The starting design is a 79-residue helical minibinder directed at inosine-5'-monophosphate dehydrogenase, of which the sequence used here may represent a single domain.

Target sequence: MTSSVRQLILAKGNRVHTISPEATVFEALERMAMYDIGALVVVEGERVVGIFSERDYARKVVLVGRVSRETKVREIMTDEVITVSPDTTVGECMAIMTGKRVRHLPVMEGERLAGLISIGDVVKAIMSEQEFMIAELESYITGSR

Starting design: HMSAKEQRVELFGRESDALIRRLPARGASAKGRLIADILLALFRKHLIADEDSTDPDDVDDFRLLLGDVIDALEDEILQ

Structure prediction before any mutation:
């Protein structure tokens, strides 16, 4: 739980995909399909203004009967954005995500968008730490090293 | 009739039990199951510790977050 966001984005790759709030939901879905990703950071120029995810589409477009070609990203995006820095720990990310009920955290290095962390990324990182700790304990108990 | 907190507790228990039950059926190791139990216990404190909320979306937002956690756990253990 001491791993940093910096380590996490290095492991997953630090490419971040963005979209305009004026784009249609259909365009957002095309971009997510093109890059095989589940979320986009919504930017206006250099400013992060929201997050759009596959769950926003399912929940706010499909289930309510909106038309993706006629709905703008800004209409259904998550616009209360909480960001973290590369020095934030994975444990801190878990606390923020659970406490604020958010599933994604944009990573900002100063004013630069450096990455995007999902709750799945956090779970994987924590599990890797637990796996390592269990393996160390097993080696100690058995003396195998 | 159930409070939001009671709904989160019930949902967490149901989903975590379901995950654990299907781990042996999918060839998961005893180590993977132990790790899942530890991580689920860790998440329990954070995921269901809040008092009741007046936010009408609270339980639904929790369900989505929990789903992502469960999916990630299953993917990691079964890969």
């Amino acid at each position: 739980m001491t791993s940093s966001v910096r380590q996490l984005i290095l492991a997953k790759g630090n490419r971040v995909h963005t979209i305009s709030p004026e784009a249609t939901v259909f365009e957002a879905l095309e971009r997510m399909a093109m890059y095989d990703i589940g979320a986009l950071v919504v930017v206006e120029g250099e400013r992060v203004v929201g997050i759009f995810s596959e769950r926003d589409y399912a929940r706010k477009v499909v289930l309510v009967g909106r038309v993706s070609r006629e709905t703008k990203v800004r209409e259904i995006m998550t616009d209360e954005v909480i960001t973290v820095s590369p020095d934030t720990t994975v444990g801190e990310c878990m606390a923020i995500m659970t406490g604020k009920r958010v599933r994604h955290l944009p990573v900002m290095e100063g004013e630069r968008l450096a990455g995007l962390i999902s709750i799945g990324d956090v779970v994987k990182a924590i599990m890797s730490e637990q796996e390592f700790m269990i393996a160390e304990l097993e080696s100690y108990i058995t003396g195998s090293r | 009739h159930m409070s939001a907190k009671e709904q989160r507790v019930e949902l967490f228990g149901r989903e975590s039990d379901a995950l654990i039950r299907r781990l042996p059926a999918r060839g998961a190791s005893a180590k993977g199951r132990l790790i899942a139990d530890i991580l689920l216990a860790l998440f329990r404190k954070h995921l269901i510790a809040d008092e009741d909320s007046t936010d009408p979306d609270d339980v639904d937002d929790f369900r989505l977050l929990l789903g992502d956690v469960i999916d990630a756990l299953e993917d990691e253990i079964l890969q």

All structures and outcomes below reflect how a computational model sees the interface, and none comes from an experiment.

The binder rests on the target through helices 2 and 3. Its I35, L39, F43, L65, V69 and L73 cover a largely nonpolar surface that includes target M94, T98, I119, V123, I126 and M127. Charged pairs border this patch: binder D50 and D58 form salt bridges with target R101, binder D68 with target R55, and binder K31 with target E138. Like charges also meet, with binder R8 near target R101 and binder E76 near target E131. Each variant is built on and compared with the reference, the best design up to that point.

## Variant 1: D57L/L64E/D68T

D57L/L64E/D68T is predicted to diminish binding sharply. In the reference, binder L64 lies against target R55, R59 and R103, binder D68 pairs with R55, and binder D57 has no consistent partner. The variant cannot be placed reliably. Losing the leucine's packing and the salt bridge may outweigh a new acid near the arginines, although the effects cannot be separated.

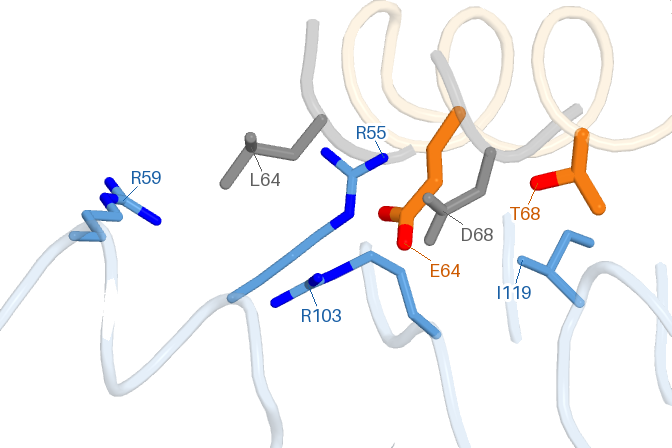
D68T and L64E overlaid on the reference pose near target R55, R59, R103 and I119, with old side chains in gray, new ones in orange and target residues in blue. The close-ups each come from a single predicted structure, whose polar contacts are dashed; the text goes by what most predictions agree on, which may be fewer bonds.

## Variant 2: I38M/V69R

With I38M/V69R, the design is far less likely to bind, by the model, and its position becomes uncertain. Binder I38 only grazes target Q130 and I134, whereas V69 sits on target I119 and V123. Forcing a long, charged arginine onto that nonpolar surface is the more plausible cause.

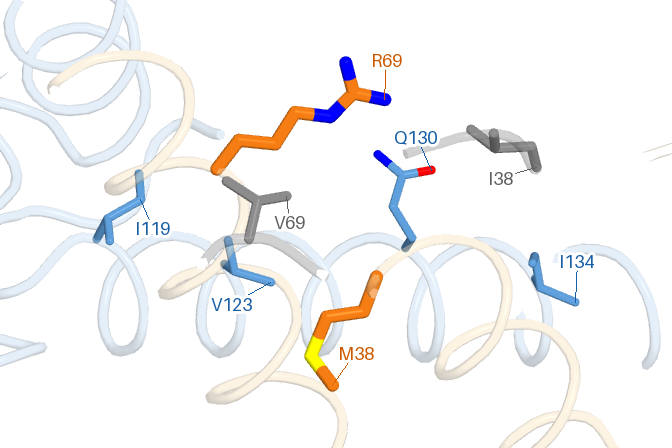
V69R and I38M on the reference pose, with target I119, V123, Q130 and I134.

## Variant 3: A72Y

A72Y is expected to hurt. The tyrosine, on helix 3, keeps the alanine's contact with target V123 and reaches G120, while binder L34 and I38 gain contacts. However, binder L39, D68 and L73 lose their packing against target M127, I119 and V123, respectively. The large ring may wedge the central surfaces apart.

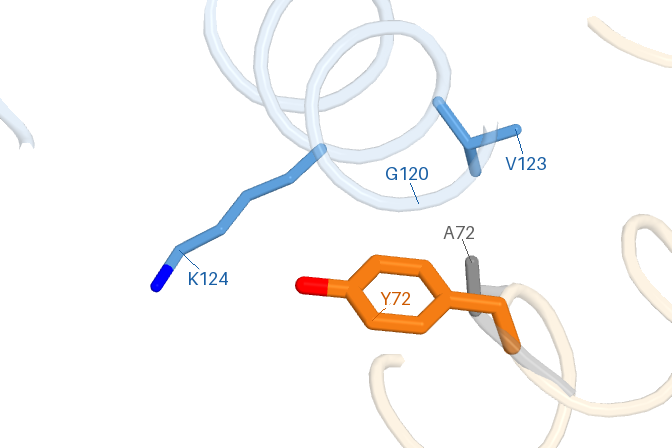
A72Y beside target G120, V123 and K124.

## Variant 4: F43M/L64A/I70V

F43M/L64A/I70V is inferior by the score. Binder F43 lies against target M94, T98 and V123, but the methionine only brushes M94 and V123. Alanine at binder position 64 scarcely reaches target R55 and R103, and position 70 has no regular partner in either form. Thinner packing at 43 and 64 could account for the decline.

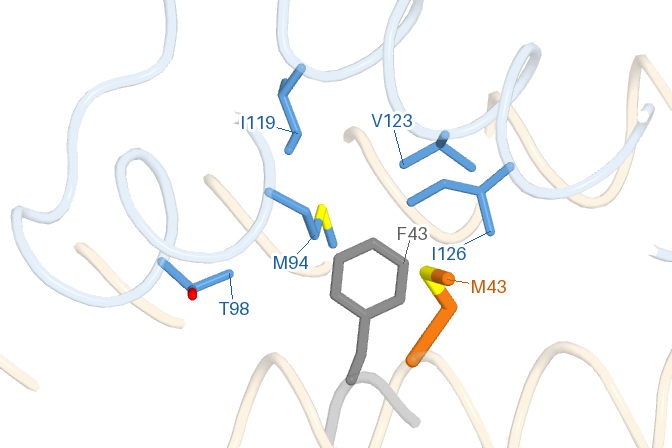
F43M among target M94, T98, I119, V123 and I126.

## Variant 5: D58Q/G67E

D58Q/G67E is predicted to be very harmful, and no dependable binding arrangement emerges. Glutamine removes the charge with which binder D58 pairs with target R101. Glutamate adds a side chain where binder G67 just skims target R55. The lost salt bridge is a reasonable explanation, but crowding at 67 may contribute.

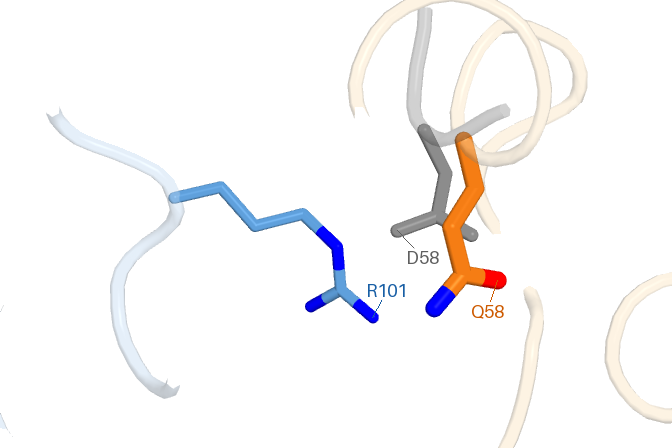
D58Q next to target R101.

## Variant 6: E76D

E76D makes the design much less likely to bind, by the model, which no longer settles on a placement. Binder E76, late in helix 3, rests on target M127 near E131. Aspartate retains the charge but is a methylene shorter, so it may give up the packing without relieving the repulsion.

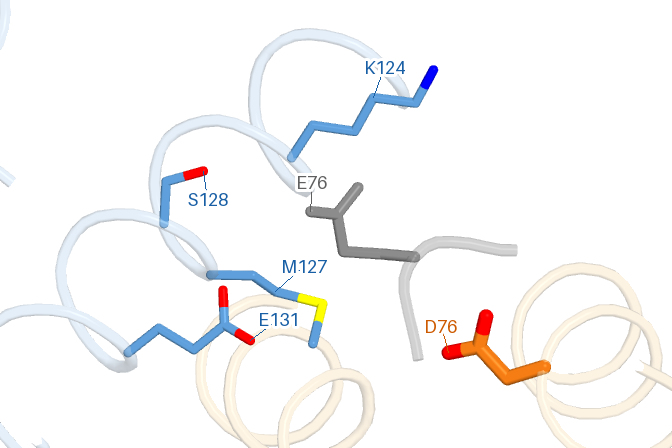
E76D superimposed on the reference pose, near target K124, M127, S128 and E131.

## Variant 7: D68R/E76R/I77R

D68R/E76R/I77R is expected to hurt severely. Binder D68 pairs with target R55 in the reference, and binder E76 and I77 both lean on target M127. The variant has no trustworthy docked structure. Reversing a charge beside target arginines probably causes repulsion, and the other changes may disturb packing on M127.

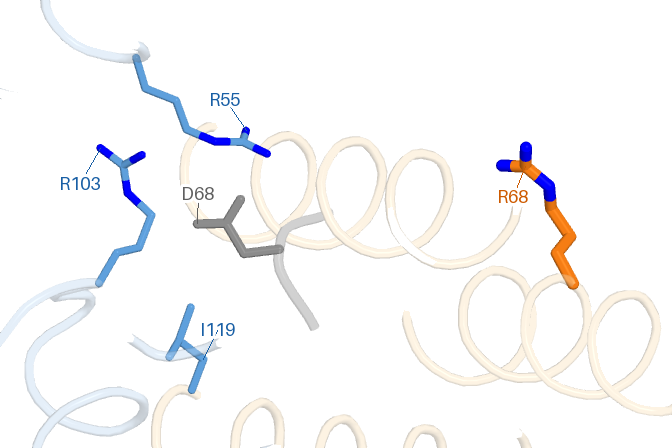
D68R on the reference pose, facing target R55, R103 and I119.

## Variant 8: L64V/E76I

L64V/E76I is far inferior by the score, with an unresolved binding position. Valine has less reach than leucine toward target R55, R59 and R103, while isoleucine alters the shape presented to target M127. Both new residues branch close to the backbone, which may also suit helix 3 less well.

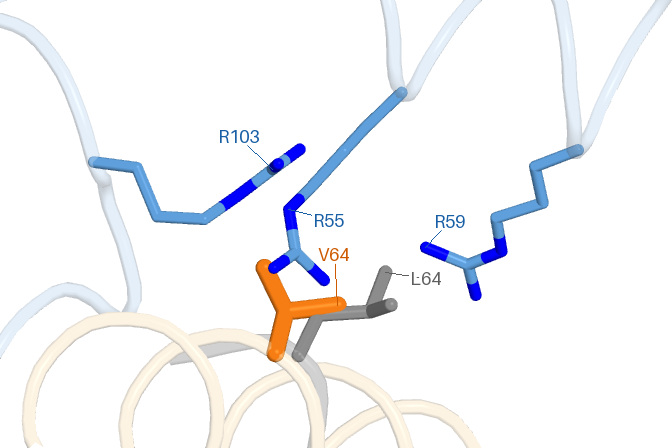
L64V overlaid on the reference pose, with target R55, R59 and R103.

## Variant 9: L11I/K31R/E76Y

For L11I/K31R/E76Y, the prediction is greatly diminished binding and no reliable complex. Binder L11 has no lasting target contact, and arginine at 31 preserves the charge that pairs with target E138. Suspicion therefore falls on the tyrosine beside target M127, in line with the earlier replacements of binder E76, though it is not tested alone.

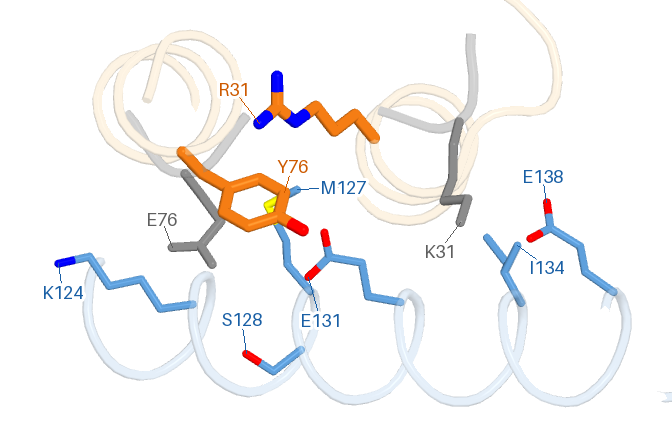
E76Y and K31R on the reference pose, with target K124, M127, E131, I134 and E138.

## Variant 10: K31R/L73I

K31R/L73I is predicted to boost binding and becomes the reference. On helix 2, R31 keeps the salt bridge to target E138 and also lies along target I134. Nearby, binder L34 and I38 settle against target I134 and Q130. I73 touches target V123 and M127 more lightly than leucine does, so the benefit seems to arise on helix 2.

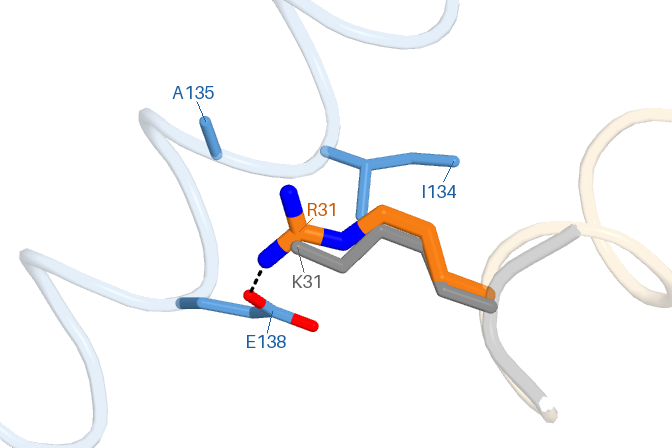
K31R beside target I134, A135 and E138.

## Variant 11: I73W

I73W is predicted to be highly harmful. Binder I73 makes only light contact with target V123 and M127, yet enlarging it leaves the model unable to dock the binder with confidence. The rigid indole is probably too large for the available space.

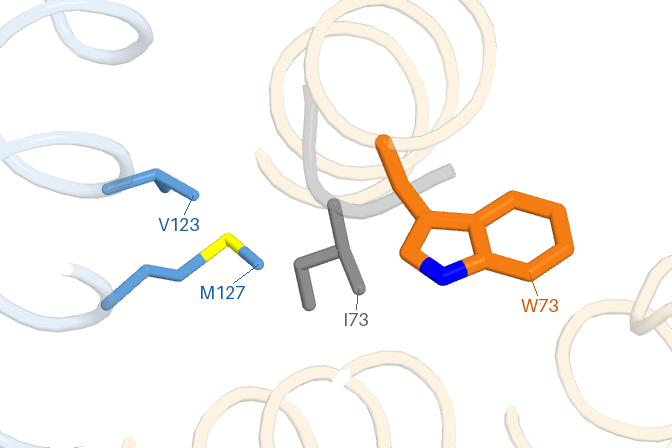
I73W superimposed on the reference pose, against target V123 and M127.

## Variant 12: L64I

L64I is predicted to be harmless, with no clear gain, and is not kept. In the current reference, binder L64 contacts target R55 and R59, and isoleucine extends this to R103. Either isomer seems to offer enough hydrocarbon surface for the arginines' aliphatic stems, which argues against branching alone as the problem in variant 8.

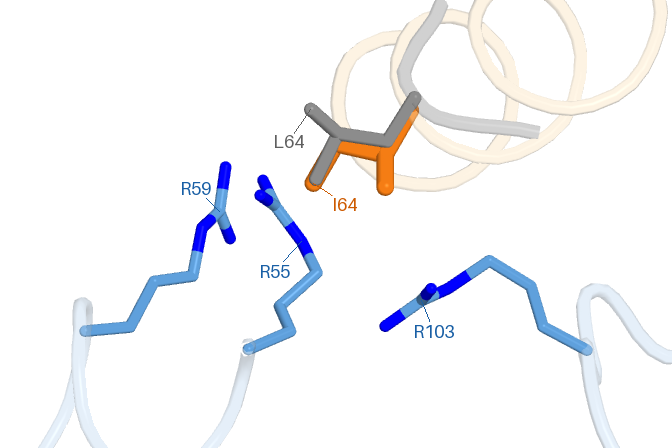
L64I near target R55, R59 and R103.

## Variant 13: A72T

A72T is expected to help and is carried forward. Where alanine meets only target V123, threonine also touches G120 and K124. Elsewhere, binder D57 and D60 form salt bridges with target R59, and binder R8 comes to rest against target R101. A modest increase in size appears to fill a space that tyrosine overfills.

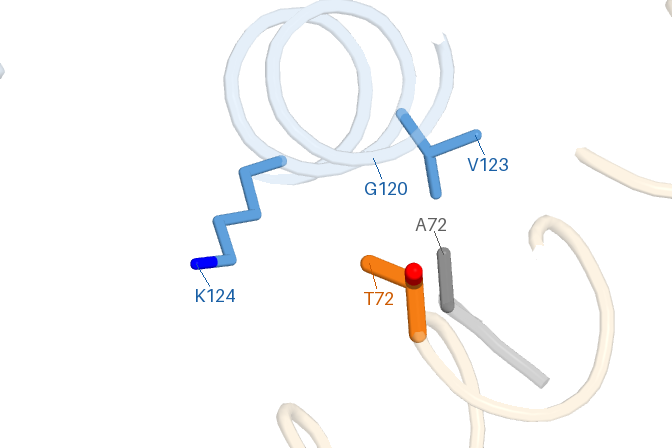
A72T with target G120, V123 and K124.

## Variant 14: I20R

I20R leaves the design about as likely to bind, by the model, and the reference stands. Neither residue at this helix 1 position engages the target consistently, which probably explains the tolerance. Binder L39 loses contact with target V123 at no evident cost.

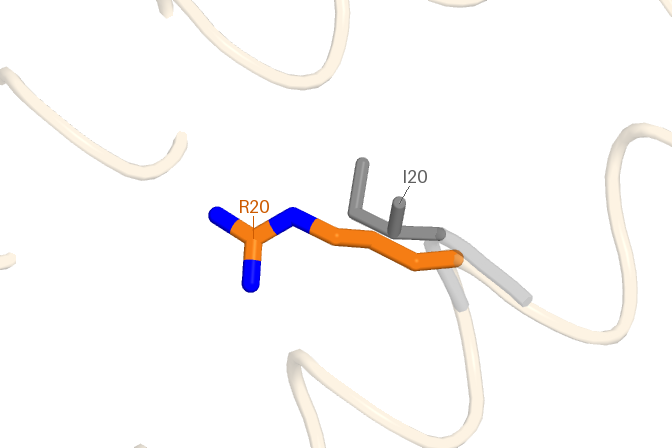
I20R, with no target residue near enough to be drawn.

## Variant 15: I38K/H46A

I38K/H46A is expected to hurt badly, and the bound arrangement becomes uncertain. In the reference, binder I38 rests on target Q130 and binder H46 on target M94 and A95. Lysine brings charge to one packing site while alanine strips the ring from the other, so either could loosen helix 2 from the target.

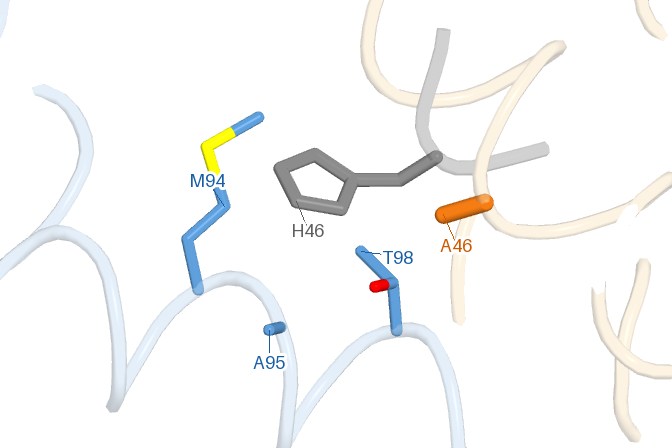
H46A on the reference pose, beside target M94, A95 and T98.

## Variant 16: I73L

I73L is about equal by the score and is not adopted. Both side chains contact target M127. Their equivalence here supports the inference that K31R supplies the gain in variant 10.

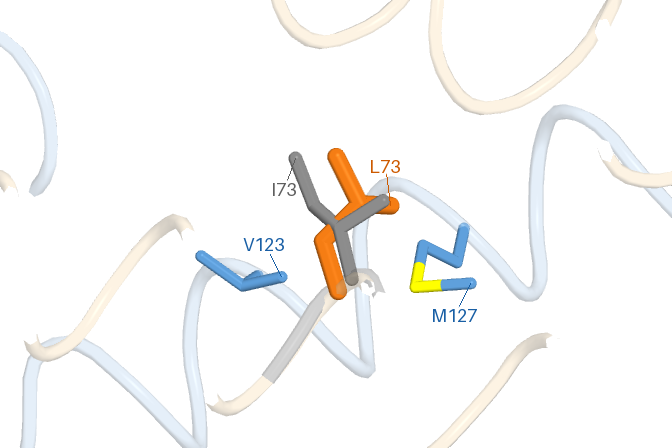
I73L next to target V123 and M127.

## Variant 17: L65F

L65F is predicted to diminish binding. The ring keeps the leucine's contacts with target T98, R103 and I119 and adds R101 and V102, while binder L42, H46 and L47 gain packing. However, the salt bridges from binder D50 to target R101 and binder D57 to target R59 disappear, as does the packing of binder R8. The added bulk may displace the charged rim.

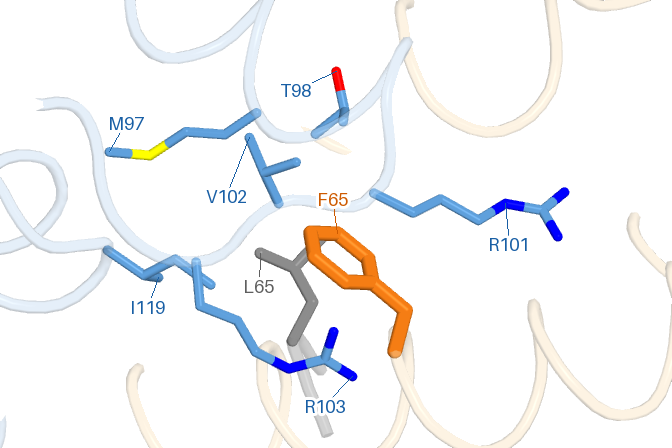
L65F among target M97, T98, R101, V102, R103 and I119.

## Variant 18: F43M/D50S/I73L

F43M/D50S/I73L is superior by the score and becomes the reference. Binder M43 keeps contact with target T98 but releases M94. S50 trades the salt bridge to target R101 for a faint touch on G99, and L73 reaches target V123 as well as M127. Binder H46 gains target T98, while binder L39 and L65 lose target M127 and T98, respectively. These mixed shifts do not clearly explain the gain, and no single change can be credited.

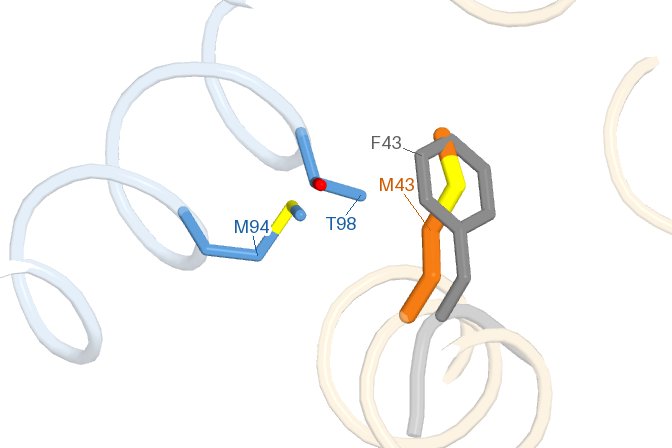
F43M beside target M94 and T98.

## The resulting design

The best design overall carries K31R/F43M/D50S/A72T, with position 73 back at leucine. By the model, it is far more likely to bind than the starting design, and its interface is predicted with confidence.

Final design: HMSAKEQRVELFGRESDALIRRLPARGASARGRLIADILLALMRKHLIASEDSTDPDDVDDFRLLLGDVIDTLEDEILQ

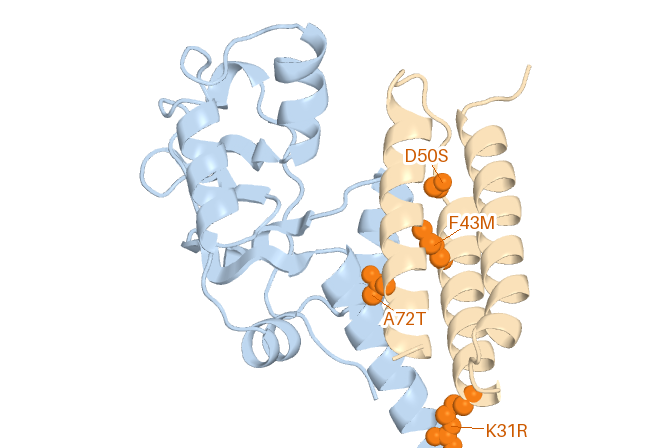
The final complex, with the target in pale blue, the binder in pale orange and side chains that differ from the start as orange spheres.

## What the predictions favor

The predictions favor medium-sized nonpolar side chains across the target surface running from M94 to M127. Binder I35, L39, M43, L65, V69, L73 and I77 provide this cover, flanked by I38 and H46. Threonine is preferred to alanine at 72, and leucine or isoleucine serves at 64 and 73. Larger aromatic residues at 65, 72 and 73 are disfavored, even where they add contacts.

At the rim, the favored design presents acids at 57, 58, 60, 61 and 68 to target R55, R59, R101 and R103, although the acid at binder position 50 is dispensable in that design. At the opposite end, binder R31 pairs with target E131 and E138 and lies along I134. Binder E76 rests on target K124 and M127, and every variant that replaces it fares much worse, even with aspartate. Variants with combined changes also suggest avoiding positive charge at binder positions 38, 68 and 69, smaller side chains at 46 and 64, and loss of the acids at 58 and 68.